# Reshaping a minibinder against a DUF2203 family protein

A tryptophan, with its broad indole ring, sits just after a proline in one helix of the target, a DUF2203 family protein from Acidobacteriota. The sequence used here may be only one domain of that protein. The binder was a helical miniprotein of 93 residues.

Target sequence: MPQRNPNQQKPRIFTLEEARQLVPWLMEASREAEARVFEIQQKAKDTRGAQTRSQRIIQYWAETVTKLGAEPKQPFTVDFDSGKDYFCWEYPEEDIYFRHDYHLGYAGRYRIEDSE

Starting binder: DEEEEEENRAEVERLTRRIRELAEEFVAAFAAGDPRAAEIEEEQLATYRRLAEVARDVDDDDEIELLFALLRDMILDFLFAQMAEEEEEERRR

Modelled complex:
């Protein structure tokens, strides 16, 4: 039986295929978080209250990403540690198309070369 | 307005029960190697989408917490299934 951390796991190492399998779930989580933040801002009568509620939603999103073993960045960007760099997904991208070096961050994203 | 909110709360309760039923079905199907596991997962996603739509009309932070907890539970079920498949592949070597 595999040993699992029952709380939160440090970032795991992903193959591209493993990371891609999580995209449907990340899409749903990110879509809901974005829609809820938008709705909160639309209905806000109190700017401070709206920001607090929005931050809570974003925190839930980040916790979900972290439980998957990935790294949440600016909402709604997710990095997957490949062992040598990051695969990088950003809502609402339909798949994982990009990667970047550990030290360059999102600004250094380049397209993954695959035969299609 | 108030009648619509009551209907929405009832629908949230129904969808929440459905999601829990699907989670149990998914684990059972996956453990048995039943190819229906993939269909059950798709139904979980569809049910979650419907629940999220209905819950947006309810101004209640507890409903939002429930939605994210249910999503995390479904994702953890998927991850467990993926890890078990990886162990099976290692054993074939």
């Amino acid at each position: 039986m595999p040993q699992r951390n029952p709380n939160q796991q440090k970032p795991r190492i992903f193959t591209l295929e493993e990371a891609r399998q999580l995209v449907p779930w990340l899409m749903e989580a990110s879509r809901e978080a974005e829609a809820r933040v938008f709705e909160i801002q639309q209905k806000a009568k109190d700017t401070r209250g709206a920001q607090t509620r929005s931050q809570r939603i974003i925190q839930y999103w980040a916790e979900t990403v972290t439980k998957l073993g990935a790294e949440p960045k600016q909402p709604f960007t997710v990095d997957f540690d490949s062992g040598k760099d990051y695969f990088c997904w950003e809502y609402p991208e339909e798949d994982i198309y990009f990667r970047h070096d550990y030290h360059l961050g999102y600004a250094g994203r380049y397209r993954i070369e695959d035969s299609e | 307005d108030e009648e619509e909110e009551e209907e929405n709360r009832a629908e949230v309760e129904r969808l929440t029960r459905r999601i829990r039923e699907l989670a149990e079905e998914f684990v059972a199907a996956f453990a048995a190697g039943d190819p229906r596991a993939a269909e059950i997962e798709e139904e979980q996603l569809a049910t979650y989408r419907r629940l999220a739509e209905v819950a947006r009309d309810v101004d209640d932070d507890d409903e939002i917490e429930l939605l994210f907890a249910l999503l995390r539970d479904m994702i953890l079920d998927f991850l467990f299934a993926q890890m078990a498949e990886e162990e099976e592949e290692e054993r074939r070597r």

All structures and effects below came from comparing computed models, and none was measured. Each mutant was built on the best binder so far, the working design, and judged against it. Mutations always refer to the binder. At the outset, the binder could not be placed on the target with confidence.

## Along binder helices 2 and 3

The first mutant, p.Ala55Glu in helix 2, was predicted to bind more weakly than the starting design. It replaced a methyl group with a longer, negatively charged side chain. Neither version docked convincingly, so the comparison was uncertain and no contact could explain it. Ala55 stayed.

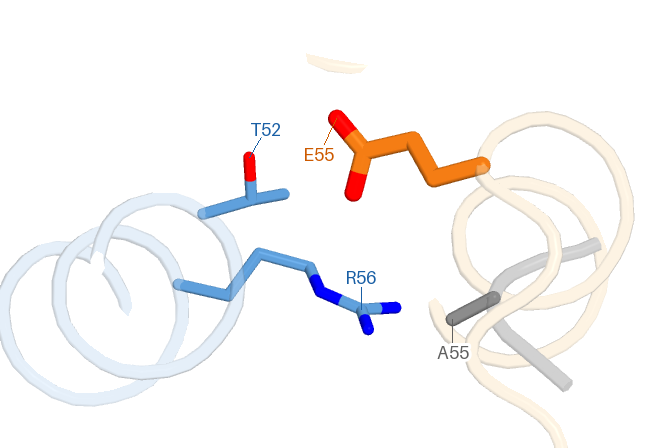
p.Ala55Glu with target Thr52 and Arg56, the old binder laid onto the new pose; in close-ups the old side chain is gray, the new one orange and the target's residues blue. Dashes in these pictures mark polar contacts in a single prediction; the text counts only contacts that most of the models share.

With p.Phe68Trp in helix 3, the binder was predicted to bind far more tightly. A well-defined pose emerged, with the new indole lying against target Ala29, Glu32, Ala33, Tyr60 and Trp61. Alanines leave room on a helix surface, and the larger ring probably filled that space while reaching the aromatic residues alongside. This mutant became the working design.

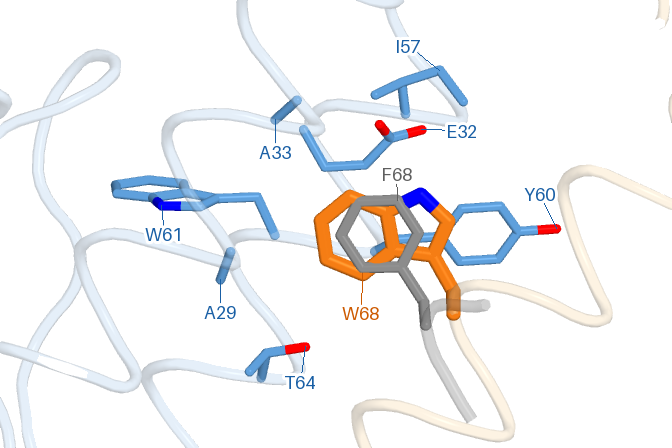
p.Phe68Trp with target Ala29, Glu32, Ala33, Ile57, Tyr60, Trp61 and Thr64.

The pair p.Leu45Phe + p.Asp61Trp left predicted binding about the same. In helix 2, Phe45 touched target Pro24, Trp25 and Glu28, just as leucine had. In helix 3, position 61 traded a salt bridge with target Arg53 for packing against Arg53, Arg56 and Ile57.

Elsewhere, the backbone of binder Ala55 gained a hydrogen bond to target Arg36, and binder Val58 met target Glu39 and Ile40, while binder Gln82 lost its hydrogen bond to target Arg12. Gains and losses may have cancelled, and the pair was not kept.

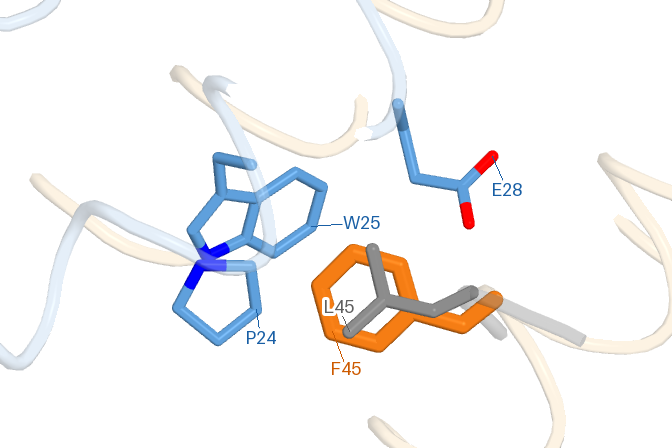
p.Leu45Phe with target Pro24, Trp25 and Glu28.

## The surface around target Trp25

Late in helix 3, p.Gln82Asp + p.Glu86His was predicted to bind more weakly. Gln82 had hydrogen-bonded to target Arg12 and Gln21, and Glu86 had formed a salt bridge with Arg12, though it also lay near the like-charged target Glu18. Neither replacement held a steady contact. Losing those polar links seemed to outweigh any relief from repulsion, but the cost could not be divided between the mutations. Both were dropped.

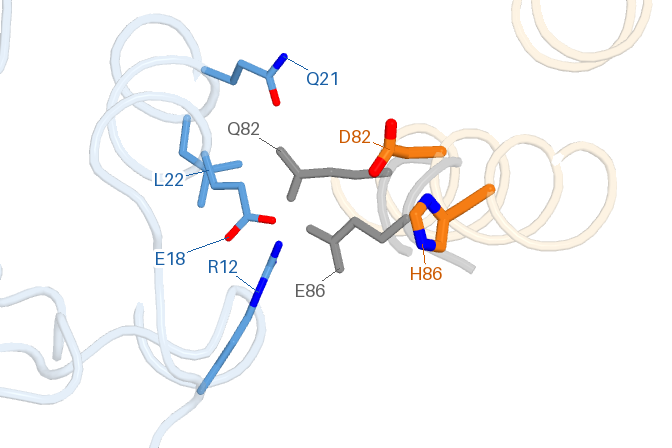
p.Gln82Asp + p.Glu86His with target Arg12, Glu18, Gln21 and Leu22.

On its own, p.Leu45Phe was predicted to bind more weakly. The ring again reached only leucine's partners, target Pro24, Trp25 and Glu28. Binder Asp59 gained a salt bridge with target Arg36, but hydrogen bonds from binder Glu41 to target Trp25 and from binder Gln82 to target Arg12 disappeared. The extra bulk may have nudged the helices out of place, a cost that p.Asp61Trp had perhaps offset earlier. Leucine was retained.

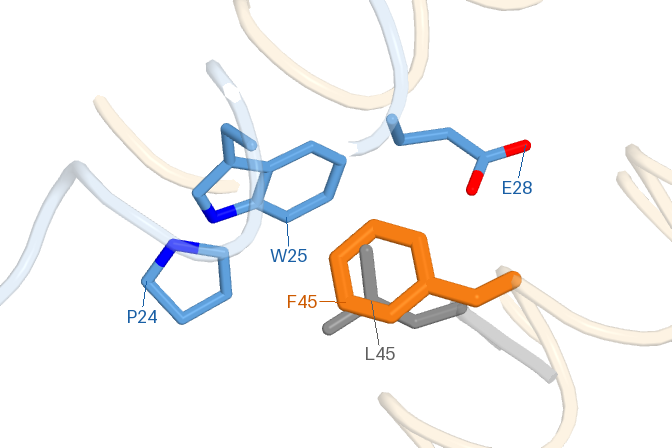
p.Leu45Phe with target Pro24, Trp25 and Glu28.

The helix 3 mutant p.Phe78Glu was predicted to bind much more weakly. Phe78 had rested on target Leu22 and Trp25, and with glutamate the complex no longer had a reliable pose. A carboxylate is costly to strip of water and was probably a poor substitute on this nonpolar patch. The mutation was discarded.

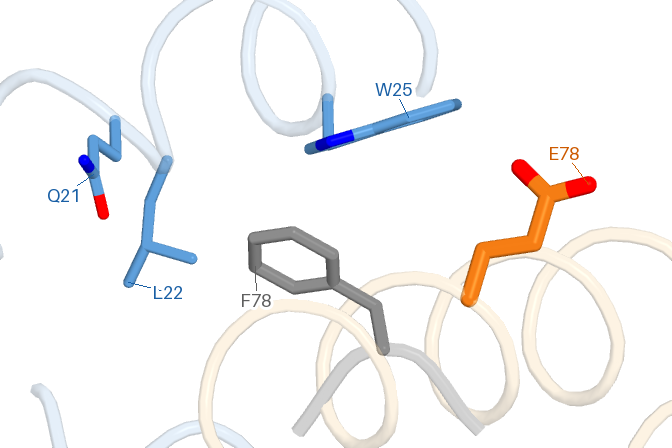
p.Phe78Glu with target Gln21, Leu22 and Trp25.

At the same position, p.Phe78Trp was predicted to bind more weakly. The indole kept target Leu22 and Trp25 and also reached Gln21, but binder Gln82, a helical turn away, lost its hydrogen bonds to target Arg12 and Gln21. The larger ring may have crowded its neighbour, so phenylalanine remained.

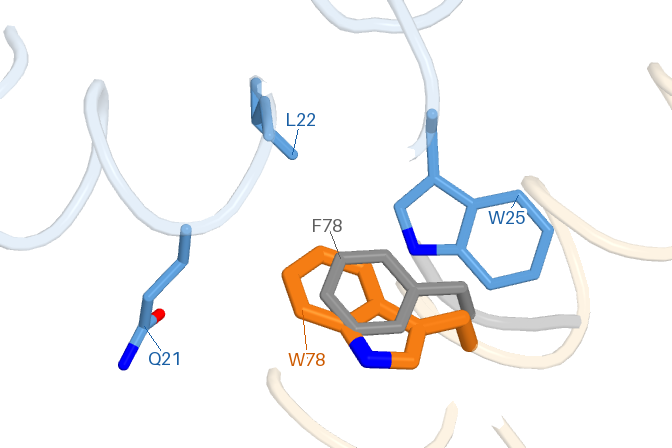
p.Phe78Trp with target Gln21, Leu22 and Trp25.

## Facing target Tyr60 and Glu28

Reversing a charge in helix 3 with p.Glu65Arg gave a mutant predicted to bind far more weakly. Glu65 had leaned on target Tyr60, whereas the arginine version could not be placed with confidence. That packing alone did not explain so large an effect, although a positive charge might have been unwelcome near the arginines of that target helix. Glu65 was kept.

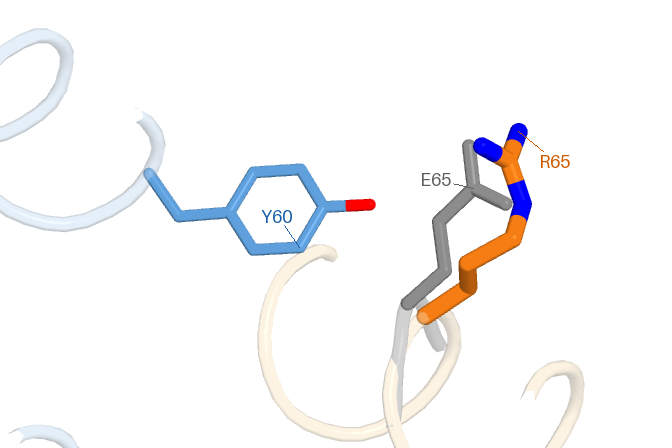
p.Glu65Arg with target Tyr60, the mutant laid onto the earlier design's pose.

Back in helix 2, p.Leu45Asp was predicted to bind much more weakly. Leucine's packing against target Pro24, Trp25 and Glu28 gave way to an uncertain pose. Aspartate offered little nonpolar surface and would have brought a negative charge close to Glu28. Taken with the phenylalanine result, this suggested a site suited to a medium-sized hydrophobic side chain, and Leu45 stayed.

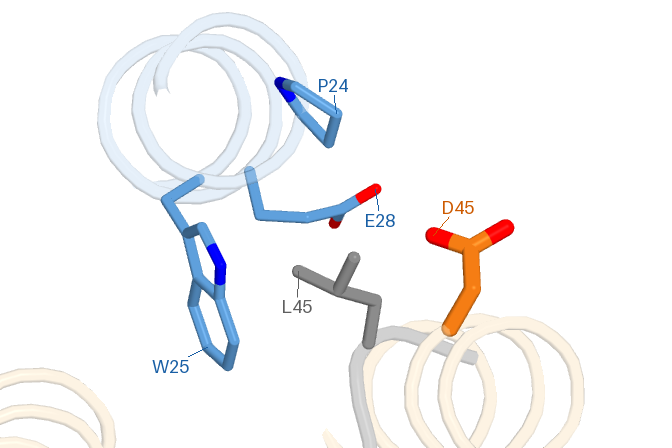
p.Leu45Asp with target Pro24, Trp25 and Glu28, the mutant laid onto the earlier design's pose.

One turn along, p.Tyr48Trp was predicted to bind more tightly. Tyrosine had only grazed target Glu32, whereas tryptophan settled against Glu28, Ala29 and Glu32. Glutamates have nonpolar stems beneath their charged tips, and the wider ring probably took advantage of them. Although binder Gln82 lost its hydrogen bond to target Arg12, the mutation joined Trp68 in the working design.

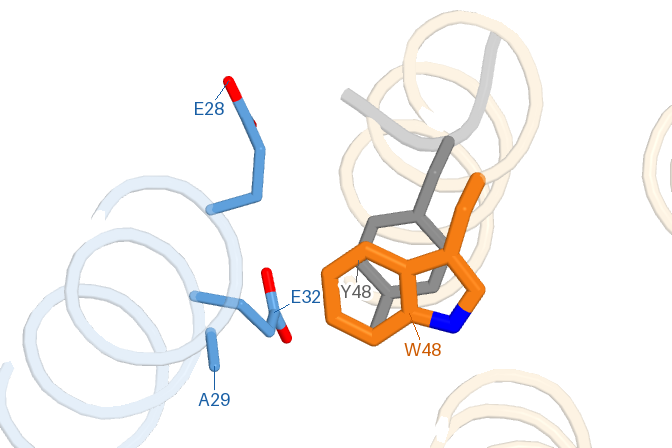
p.Tyr48Trp with target Glu28, Ala29 and Glu32.

The mutant p.Ile64Gly, in helix 3, was predicted to bind more weakly. Isoleucine had packed against target Arg36 and Tyr60. Glycine merely brushed Tyr60, and binder Leu71 lost contact with target Thr64. Removing the side chain probably left a gap, and glycine's flexibility may also have loosened the helix. Ile64 was retained.

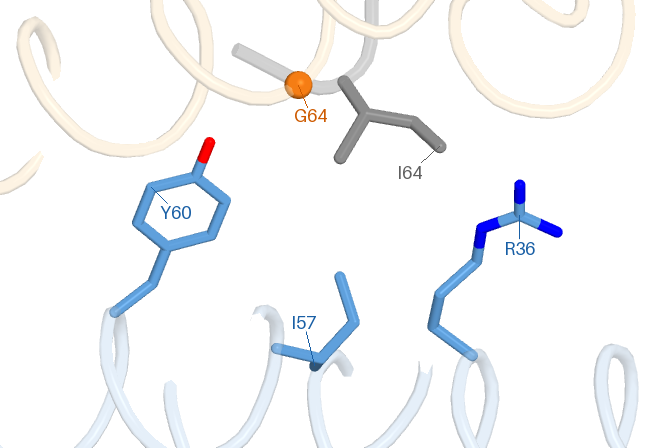
p.Ile64Gly with target Arg36, Ile57 and Tyr60.

## Around target Glu32

Two aromatic swaps in helix 3, p.Trp68Phe + p.Phe78Tyr, gave a binder predicted to bind more weakly. Phe68 still met target Ala29, Glu32, Ala33 and Tyr60 but fell short of Trp61. Tyr78 kept target Trp25 and lost Leu22, while binder Ile64 picked up target Ile57. The outcome agreed with the earlier preference for tryptophan at 68, though the tyrosine's share was unknown. Neither swap was kept.

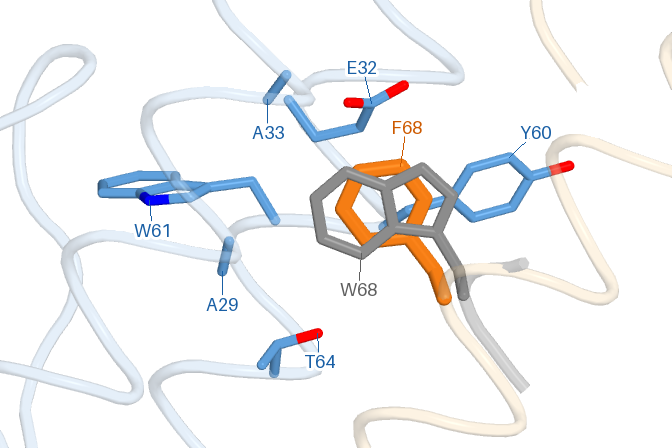
p.Trp68Phe with target Ala29, Glu32, Ala33, Tyr60, Trp61 and Thr64.

In helix 2, p.Ala52Lys was predicted to bind far more weakly. Alanine had sat against target Glu32, and with lysine there was no dependable pose. Opposite charges might have been expected to attract, but a long side chain probably could not fit where the helices came this close. The lysine was rejected.

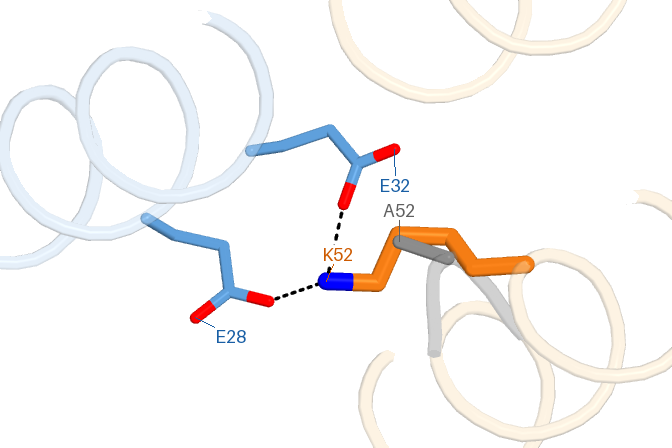
p.Ala52Lys with target Glu28 and Glu32.

For p.Ala52Ser, predicted binding was essentially unchanged. Serine preserved the packing on target Glu32 and added hydrogen bonds to target Arg31 and Glu32. Such bonds replace ones made with water, which may be why they brought no net gain. The working design kept alanine.

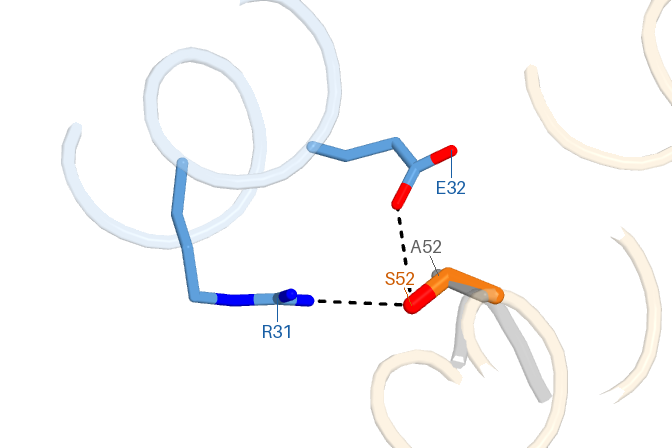
p.Ala52Ser with target Arg31 and Glu32.

The helix 3 combination p.Trp68Arg + p.Leu79Gln was predicted to bind much more weakly. Trp68 had filled the patch stretching from target Ala29 to Trp61, while Leu79 had only skimmed target Lys67 and Leu68. With both made polar, the pose became unreliable. Loss of the indole was the likelier cause, but neither mutation was tested alone, and both were set aside.

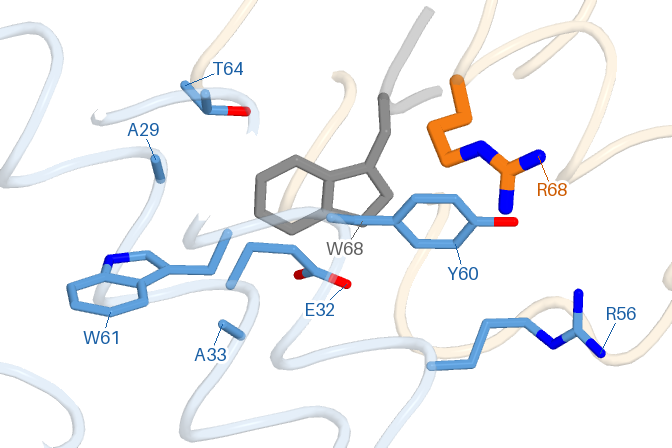
p.Trp68Arg with target Ala29, Glu32, Ala33, Arg56, Tyr60, Trp61 and Thr64, the mutant laid onto the earlier design's pose.

## Near target Lys67, Arg36 and Thr64

Spanning both binder helices, p.Ala52Gly + p.Arg72Asp was predicted to bind more tightly. Gly52 only lightly touched target Glu32 and Arg36. In helix 3, position 72 changed partners: arginine had formed a salt bridge with target Glu63, whereas aspartate packed against target Lys67 and paired with its charge. Binder Leu71 lost its contacts with target Ala29 and Thr64.

The new charge pair, a closer approach allowed by glycine, or both could have helped. Their effects were not separated, and they entered the working design together.

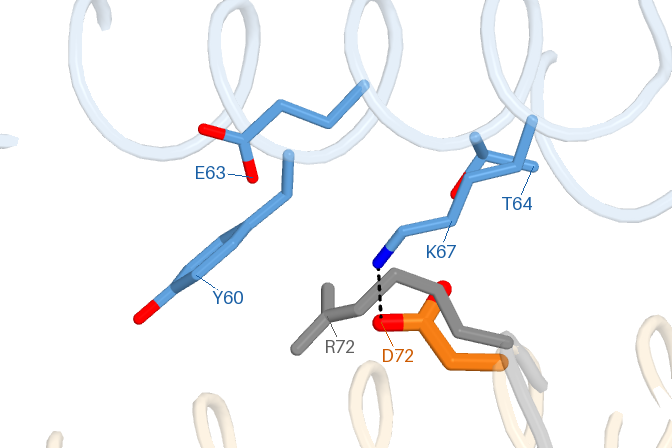
p.Arg72Asp with target Tyr60, Glu63, Thr64 and Lys67.

In helix 2, p.Gly52Ser + p.Ala55Asp was predicted to bind far more weakly. Gly52 had lain just within reach of target Glu32 and Arg36, and Ala55 of Arg36, but the mutant had no trustworthy pose. Serine had been tolerated earlier and glutamate at 55 had not, which cast suspicion on the aspartate. However, those comparisons involved different working designs, so crowding by serine remained possible. Neither mutation was carried forward.

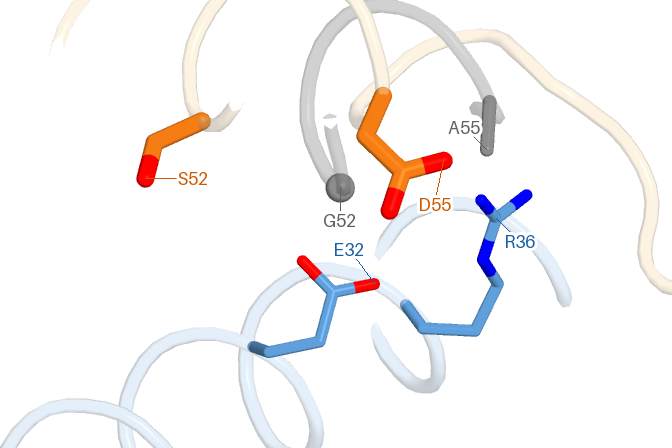
p.Gly52Ser + p.Ala55Asp with target Glu32 and Arg36, the mutant laid onto the earlier design's pose.

With p.Leu71Phe in helix 3, predicted binding stayed about level. Leucine had packed on target Trp25, and phenylalanine added Ala29 and Thr64. The broader contact brought no evident benefit, for reasons the contacts did not reveal, and Leu71 remained.

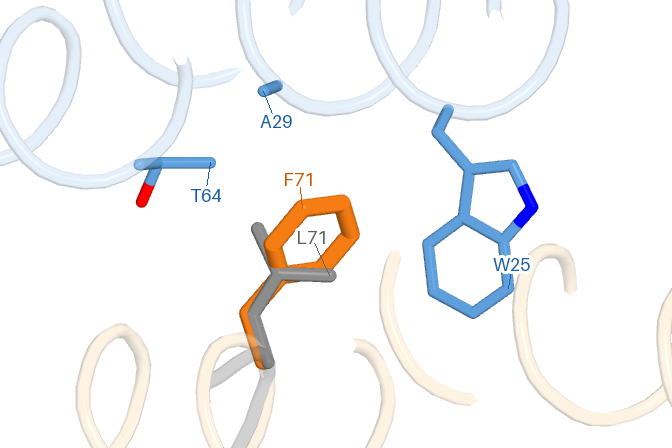
p.Leu71Phe with target Trp25, Ala29 and Thr64.

## The interface as a whole

The best design carried p.Tyr48Trp + p.Ala52Gly + p.Phe68Trp + p.Arg72Asp. It was predicted to bind far more tightly than the starting binder, with a confidently modelled interface.

Final binder: DEEEEEENRAEVERLTRRIRELAEEFVAAFAAGDPRAAEIEEEQLATWRRLGEVARDVDDDDEIELLWALLDDMILDFLFAQMAEEEEEERRR

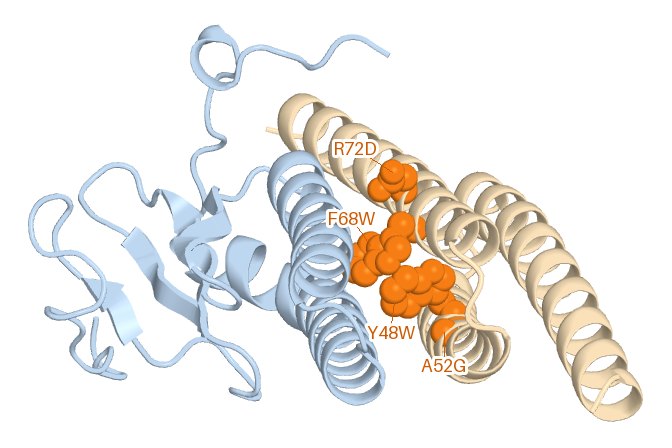
The whole final complex, with the target pale blue, the binder pale orange and side chains that differ from the start shown as orange spheres.

The predictions favored hydrophobic coverage of two neighbouring patches. On the first, binder Trp68 lay across target Ala29, Glu32, Ala33, Tyr60 and Trp61, with Trp48 covering Glu28, Ala29 and Glu32 and Ile64 resting on Arg36. On the second, binder Leu45, Leu71, Met74, Ile75 and Phe78 surrounded target Trp25. Size mattered by position: tryptophan suited 48 and 68, leucine 45 and phenylalanine 78, while 71 accepted leucine or phenylalanine. Position 52 needed a small residue.

Polar contacts completed the modelled interface. Binder Glu41 hydrogen-bonded to target Trp25, and binder Gln82 to target Arg12 and Gln21. Binder Arg56 formed a salt bridge with target Glu32, as did binder Asp72, favored alongside Gly52, with target Lys67.

The predictions argued against acidic side chains at binder positions 45 and 78, and less certainly at 55. They also disfavored larger rings at 45 and 78, lysine at 52, glycine at 64, arginine at 65, and giving up Gln82 and Glu86 together. Added contacts were most promising where they filled open surface and left the main surrounding contacts in place.